User: How can a binder grip a site where charged side chains and loop backbone, both comfortable in water, lie beside greasy groups? My target is UPF0201 protein ENU80_02070 from a Candidatus Bathyarchaeota archaeon, and my design is a 77-residue minibinder.

Target: MNEVTVYVEASVYPTEDEEKVRHALKNIFPEIEFFKVEDNPLKLKGEGKSLKVLENFKSLLEKEKIRDAAKAMLISSIQNKELIFYLNKQVAFSNHISFCQPEAESPLGPISIKVLCENPKDLINWLIS

Starting design: GQEELEAQLSEQEREDVREFRRLVEEHGGFRPPKEGRRAIYLLTALFDDEQKEKVTAVMVAEYGVSAEEVEDLFEPQ

This is the structural model for those sequences.
Amino acid sequence: MNEVTVYVEASVYPTEDEEKVRHALKNIFPEIEFFKVEDNPLKLKGEGKSLKVLENFKSLLEKEKIRDAAKAMLISSIQNKELIFYLNKQVAFSNHISFCQPEAESPLGPISIKVLCENPKDLINWLIS
Amino acid sequence: GQEELEAQLSEQEREDVREFRRLVEEHGGFRPPKEGRRAIYLLTALFDDEQKEKVTAVMVAEYGVSAEEVEDLFEPQ
């Protein structure tokens, strides 16, 4: 499996604690560093390279016993050499995984993940293995 | 009162209060069953301290409950 690039971001709304949002991100992606980007709303963004930054996420998929549902969701999220999916930000703060739609489940926005990879199906098979 | 407090809130602050109110009423008040308590915790988990104070003040003024009853709902169970 070739090199992957992982982009992760989440909004920090005016009523939210930035350090709690960072904690939610670090619960899922501890190997990625997140930095503040001035935007409307403000955002925390991070980038990582290599499968290493996805290892904790893979472990959580196993721990939560959701690998079959995750496979279906992730396969439907393939766009060419990109894998784009979303996680519930509040659930991530509790150190759990819940896939969501970009707009459907949280008024305060999701965690947004984009993975650039040569073969998305191979990456997905690795994530759920 | 409650009306004055809500008038001072931003749009996002009011939306958060509205959703908190909806969950409290849906689950029977400030001593909800497990599912209601989890839903309220998940809504409020990322709130900063200022927003928690504003939500608490509105709930106390609106329902006559103690601040402690509201604040207990911010904690995980």

Reply: It has to cover nonpolar surface while leaving polar groups with partners. Here the target offers a loop from Tyr13 to Asp17, helical residues around Lys20 and Phe93, and another loop carrying Pro107 and Leu108. All structures and binding outcomes here come from computation, not from experiments.

User: Do the binder changes Asp16→Ser and Leu46→Asn tend to improve or spoil binding?

Reply: They are predicted to spoil it badly. Originally, binder Asp16 hydrogen-bonds to target Thr15, while the binder's loop residue Leu46 nestles among target Glu16, Lys20, Lys89, Gln90 and Phe93. The mutant cannot be placed reliably. Burying a polar amide may be costly, but either change could be responsible.

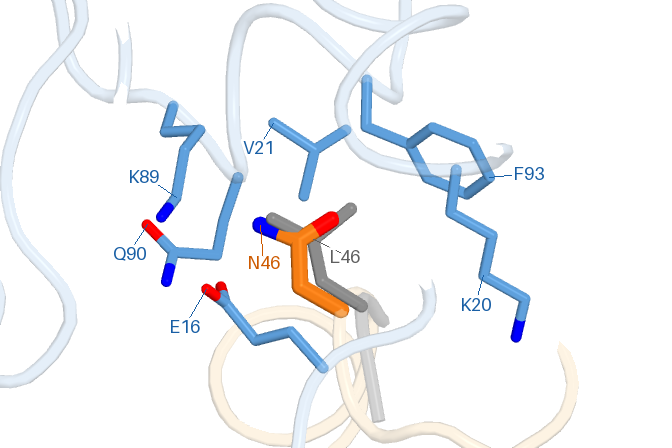
Leu46→Asn overlaid on the earlier pose, with the old side chain gray, the new one orange and target residues, including Lys20 and Phe93, blue. In every panel, a dashed line is a polar contact in that particular model; only those that persist from model to model count as bonds in the text.

User: Any binding benefit from Tyr41→Trp with Asp48→Ser?

Reply: No predicted benefit, no harm. Either ring at binder position 41, in helix 3, only grazes the target. In the binder's loop, Ser48 gives up packing against target Asp17 but keeps the backbone hydrogen bond to Thr15.

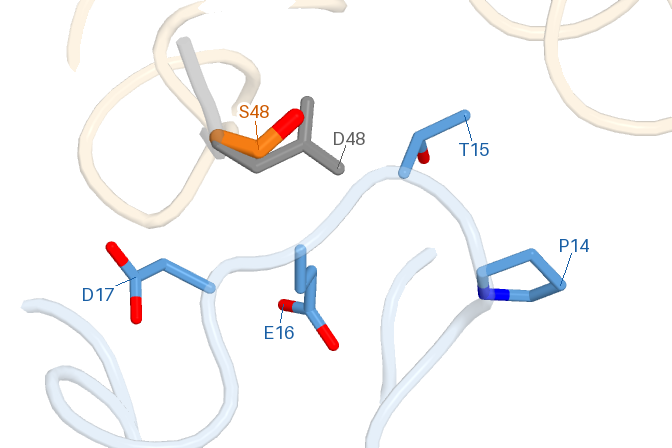
Asp48→Ser beside target Thr15 and Asp17.

User: Does Glu15→Ile with Leu46→Phe improve binding?

Reply: No, predicted binding is worse. Binder position 15 makes no lasting contact either way. Phe46 keeps leucine's partners and adds target Val21, but neighbouring binder Phe47 loses its backbone hydrogen bond to target Lys20. The larger ring may distort the loop.

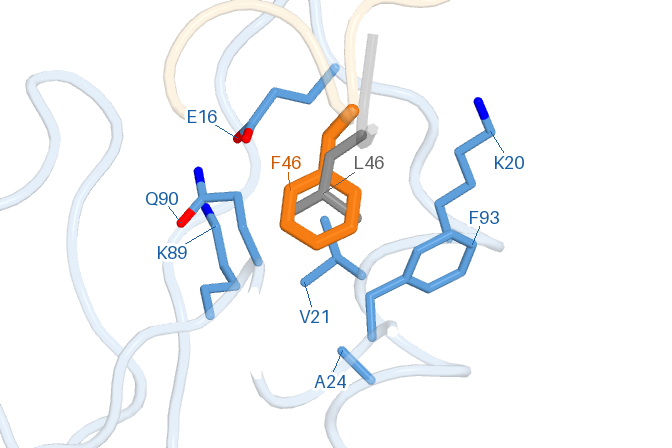
Leu46→Phe among target Lys20, Val21 and Phe93.

User: Does Leu46→Glu alone tend to help or hurt?

Reply: It is expected to hurt binding greatly, and no dependable bound arrangement emerges. Leucine probably suits the target's Phe93 ring and the hydrocarbon stems of its lysines, where a carboxylate would pay heavily for shedding water despite the positive charges nearby.

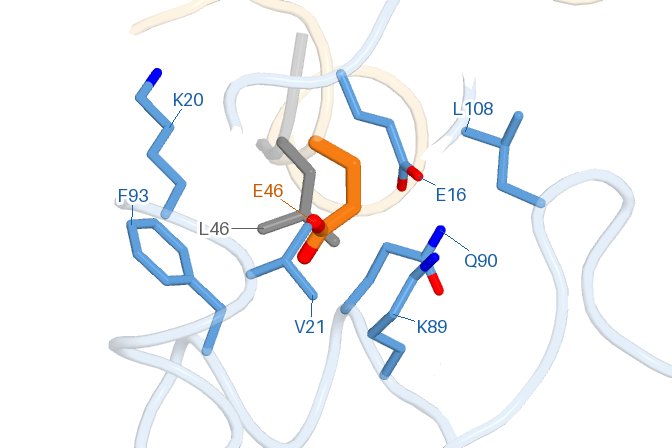
Leu46→Glu overlaid on the earlier pose, near target Lys20, Lys89 and Phe93.

User: Any gain from Leu46→Val with Gln51→Met?

Reply: None, the pair is a large predicted liability. Val46 keeps the backbone bond to target Asp17 but loses Lys89 and Gln90, suggesting it is too short. Met51, in helix 4, touches target Thr15 as glutamine does, while binder Gln12 loses its contact there.

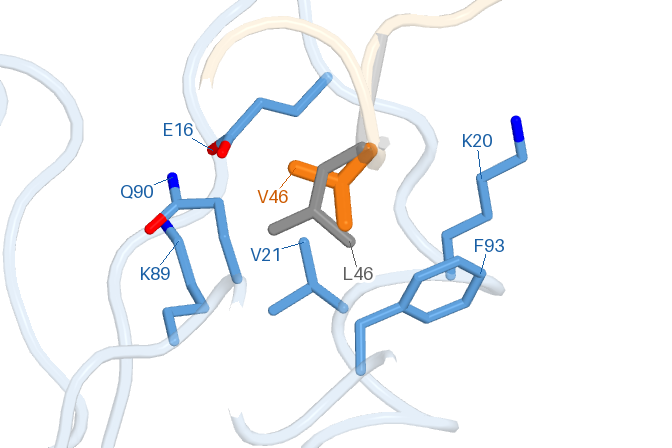
Leu46→Val with target Lys89, Gln90 and Phe93.

User: Does Glu13→Tyr with Leu46→Ser improve binding?

Reply: No, modelled binding is far worse, with no trustworthy placement. Serine is probably too small and polar to replace leucine, though altering binder Glu13, which rests against target Thr15, may contribute.

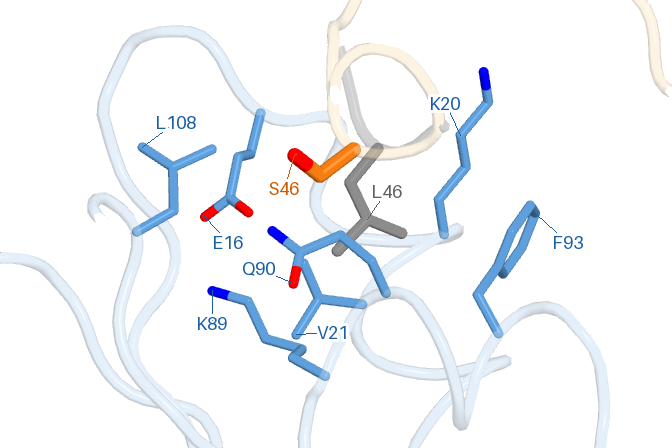
Leu46→Ser overlaid on the earlier pose, near target Lys20 and Phe93.

User: Would Asp16→Ala with Asp48→Leu improve or spoil binding?

Reply: The prediction is that they spoil it severely. Both binder aspartates hydrogen-bond to target Thr15, Asp48 through its backbone. The mutant's position is too uncertain for contacts to explain the loss.

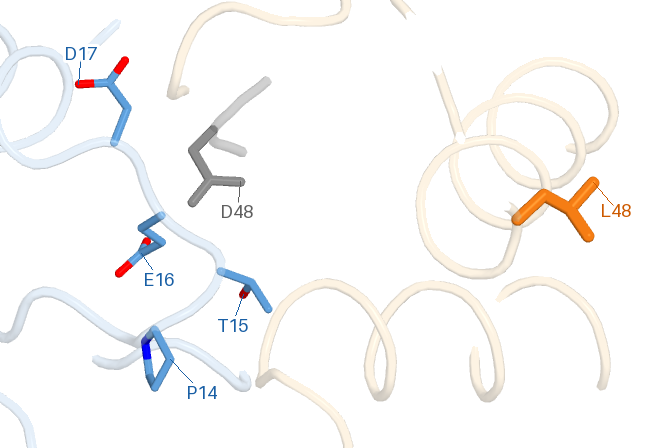
Asp48→Leu overlaid on the earlier pose, beside target Thr15 and Asp17.

User: Any benefit from Leu42→Phe with Asp48→Met?

Reply: None, they are a major computed liability. Binder Leu42 originally leans on target Gln90, and the mutant has no convincing fit. Greasy side chains at binder position 48 may suit the polar target loop poorly, though neither example isolates that change.

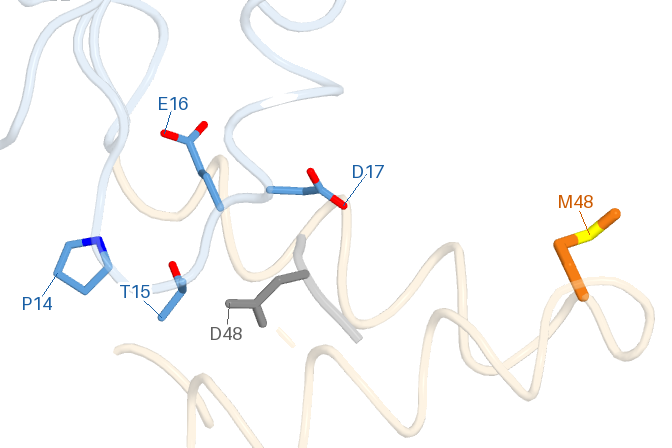
Asp48→Met overlaid on the earlier pose, beside target Glu16 and Asp17.

User: Does Asp48→Ser by itself improve binding?

Reply: No, it is predicted to be roughly neutral. Packing against target Asp17 goes and the backbone bond to Thr15 stays, so the binder's charge here seems dispensable. The starting design remains the running best.

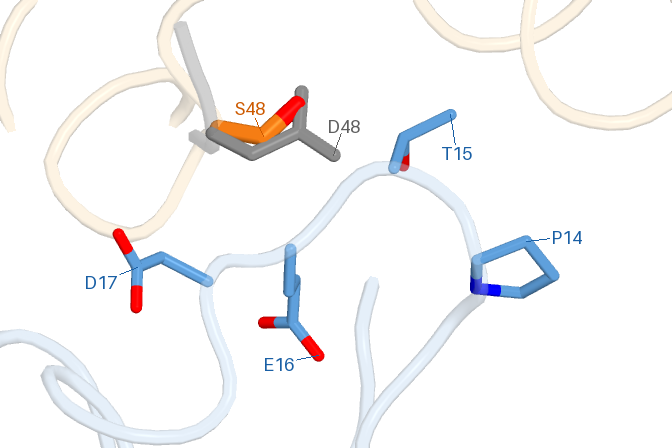
Asp48→Ser along target Pro14 to Asp17.

User: Do Leu43→Phe and Ala45→Asn tend to improve or spoil binding?

Reply: They tend to improve it in the predictions, and both helix 3 changes enter the running best. Phe43 reaches target Pro107, whereas leucine has no stable contact. Asn45 keeps alanine's packing against target Phe93, and also touches Gln90 and hydrogen-bonds to its backbone. Binder Leu46 gains target Val21. Either change could account for the improvement.

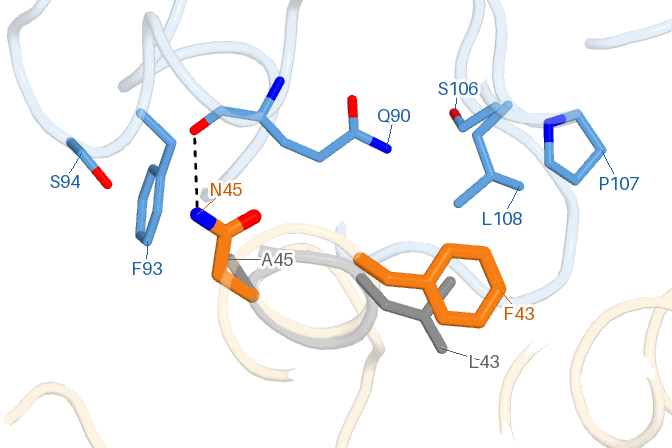
Leu43→Phe and Ala45→Asn with target Gln90, Phe93 and Pro107.

User: Any benefit from Gln12→Thr with Asp16→His?

Reply: Neither benefit nor harm is predicted. In helix 2, His16 keeps a hydrogen bond to target Thr15 and adds Leu108, but Thr12 only brushes target Tyr13 and Thr15, where glutamine packs. The effects may cancel.

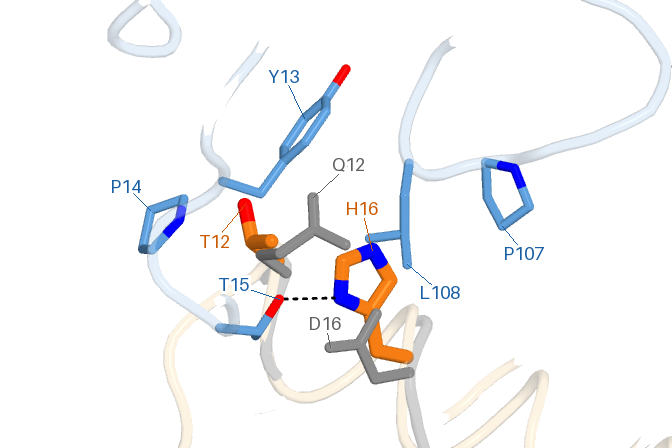
Gln12→Thr and Asp16→His near target Tyr13, Thr15 and Leu108.

User: Does Glu13→Leu with Asp16→Asn improve binding?

Reply: No, computed binding is much worse. Leu13 still touches target Thr15, Asn16 keeps the hydrogen bond to it but loses the packing, and binder Leu9 gains target Pro14. These modest shifts do not explain so large a drop.

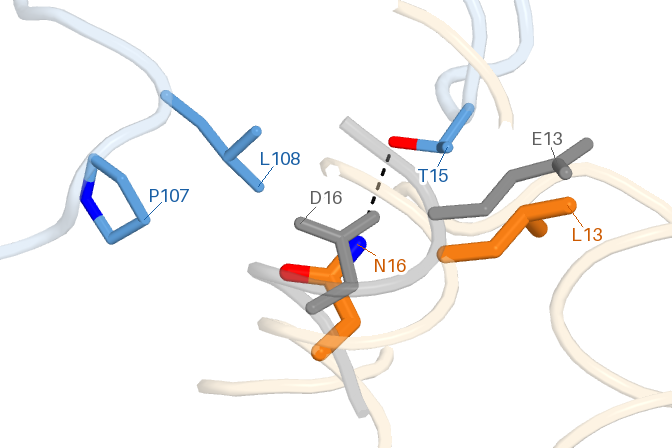
Glu13→Leu and Asp16→Asn around target Thr15.

User: Are Asp48→Asn and Gln51→Phe likely to help or hurt?

Reply: They are predicted to help, and both join the running best. Asn48 keeps aspartate's contacts, packs against target Glu16 and adds hydrogen bonds to the backbone of Pro14, Thr15 and Glu16. Its amide can donate to carbonyls, which a carboxylate cannot. Phe51 maintains contact with target Thr15, while binder Gln12 loses it. The new bonds are a plausible cause, but the changes are not separated.

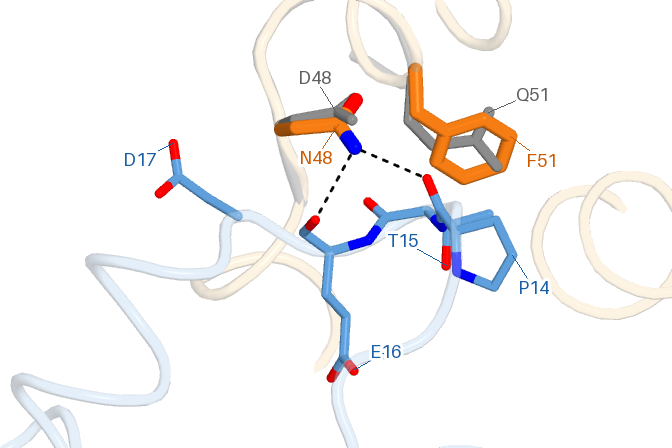
Asp48→Asn and Gln51→Phe along target Pro14 to Asp17.

User: Any benefit from Asn48→Ser with Phe51→Met?

Reply: No expected benefit, and no harm. Ser48 loses the amide's hydrogen bonds but keeps the backbone bond to target Thr15, which Met51 also touches. That cautions against crediting those extra bonds alone.

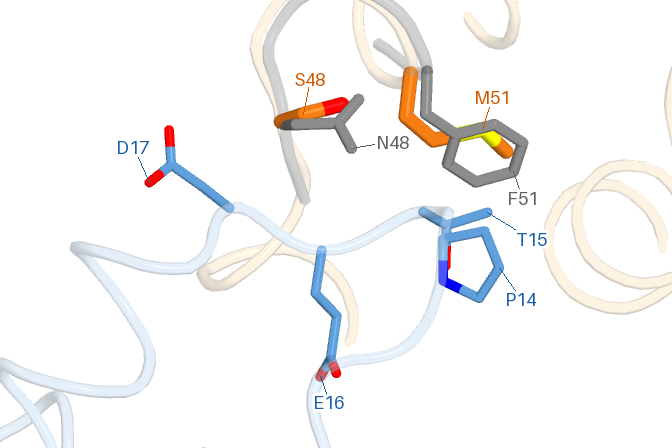
Asn48→Ser and Phe51→Met beside target Thr15 and Asp17.

User: Does Gln12→Leu with Phe51→Tyr improve binding?

Reply: No, it makes predicted binding worse. Leu12 keeps target Tyr13 and adds Pro14 and Thr15. Target Thr15 still meets binder position 51 and gains binder Asn48, but loses binder Glu13. The contacts offer no clear explanation.

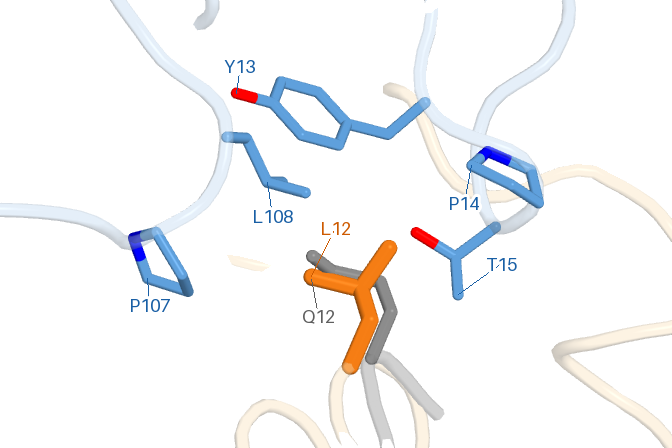
Gln12→Leu near target Tyr13, Pro14 and Thr15.

User: Does Asp16→Leu tend to improve or spoil binding?

Reply: It improves modelled binding and is carried forward. Leucine trades the hydrogen bond to target Thr15 for packing against Thr15, Pro107 and Leu108, probably a better match for that largely nonpolar patch. Binder Gln12 gains a hydrogen bond to the backbone of target Pro107, while binder Asn48 swaps its side-chain bond to target Thr15 for packing.

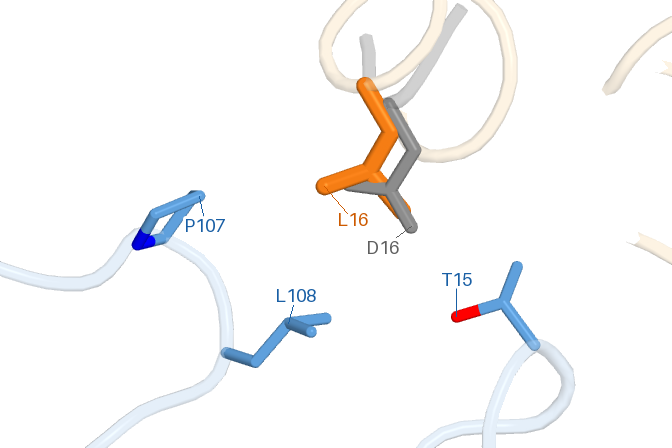
Asp16→Leu with target Thr15, Pro107 and Leu108.

User: Which design is best overall?

Reply: The one combining Asp16→Leu, Leu43→Phe, Ala45→Asn, Asp48→Asn and Gln51→Phe. It has a confidently modelled interface and is predicted to bind far better than the start.

Final design: GQEELEAQLSEQERELVREFRRLVEEHGGFRPPKEGRRAIYLFTNLFNDEFKEKVTAVMVAEYGVSAEEVEDLFEPQ

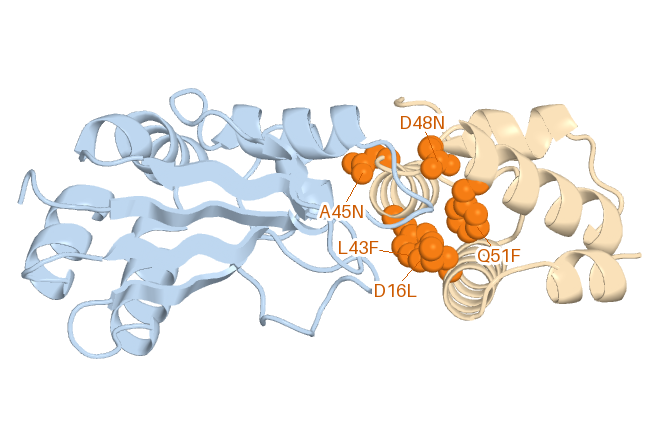
The final complex, with the target pale blue, the binder pale orange and changed side chains as orange spheres.

User: What does this target want from a binder?

Reply: The predictions favor a binder loop whose backbone hydrogen-bonds to target Thr15, Asp17 and Lys20, with leucine at position 46 tucked between target Lys20 and Phe93. They also favor leucine at binder position 16, against target Pro107 and Leu108. Binder Phe43 with Asn45, and Asn48 with Phe51, are supported as pairs, each combining a nonpolar ring with an amide that bonds to target backbone.

They argue against polar, charged, shorter or bulkier replacements for binder Leu46, although only glutamate is tested alone. At binder position 48 they lean toward small polar side chains and away from leucine or methionine.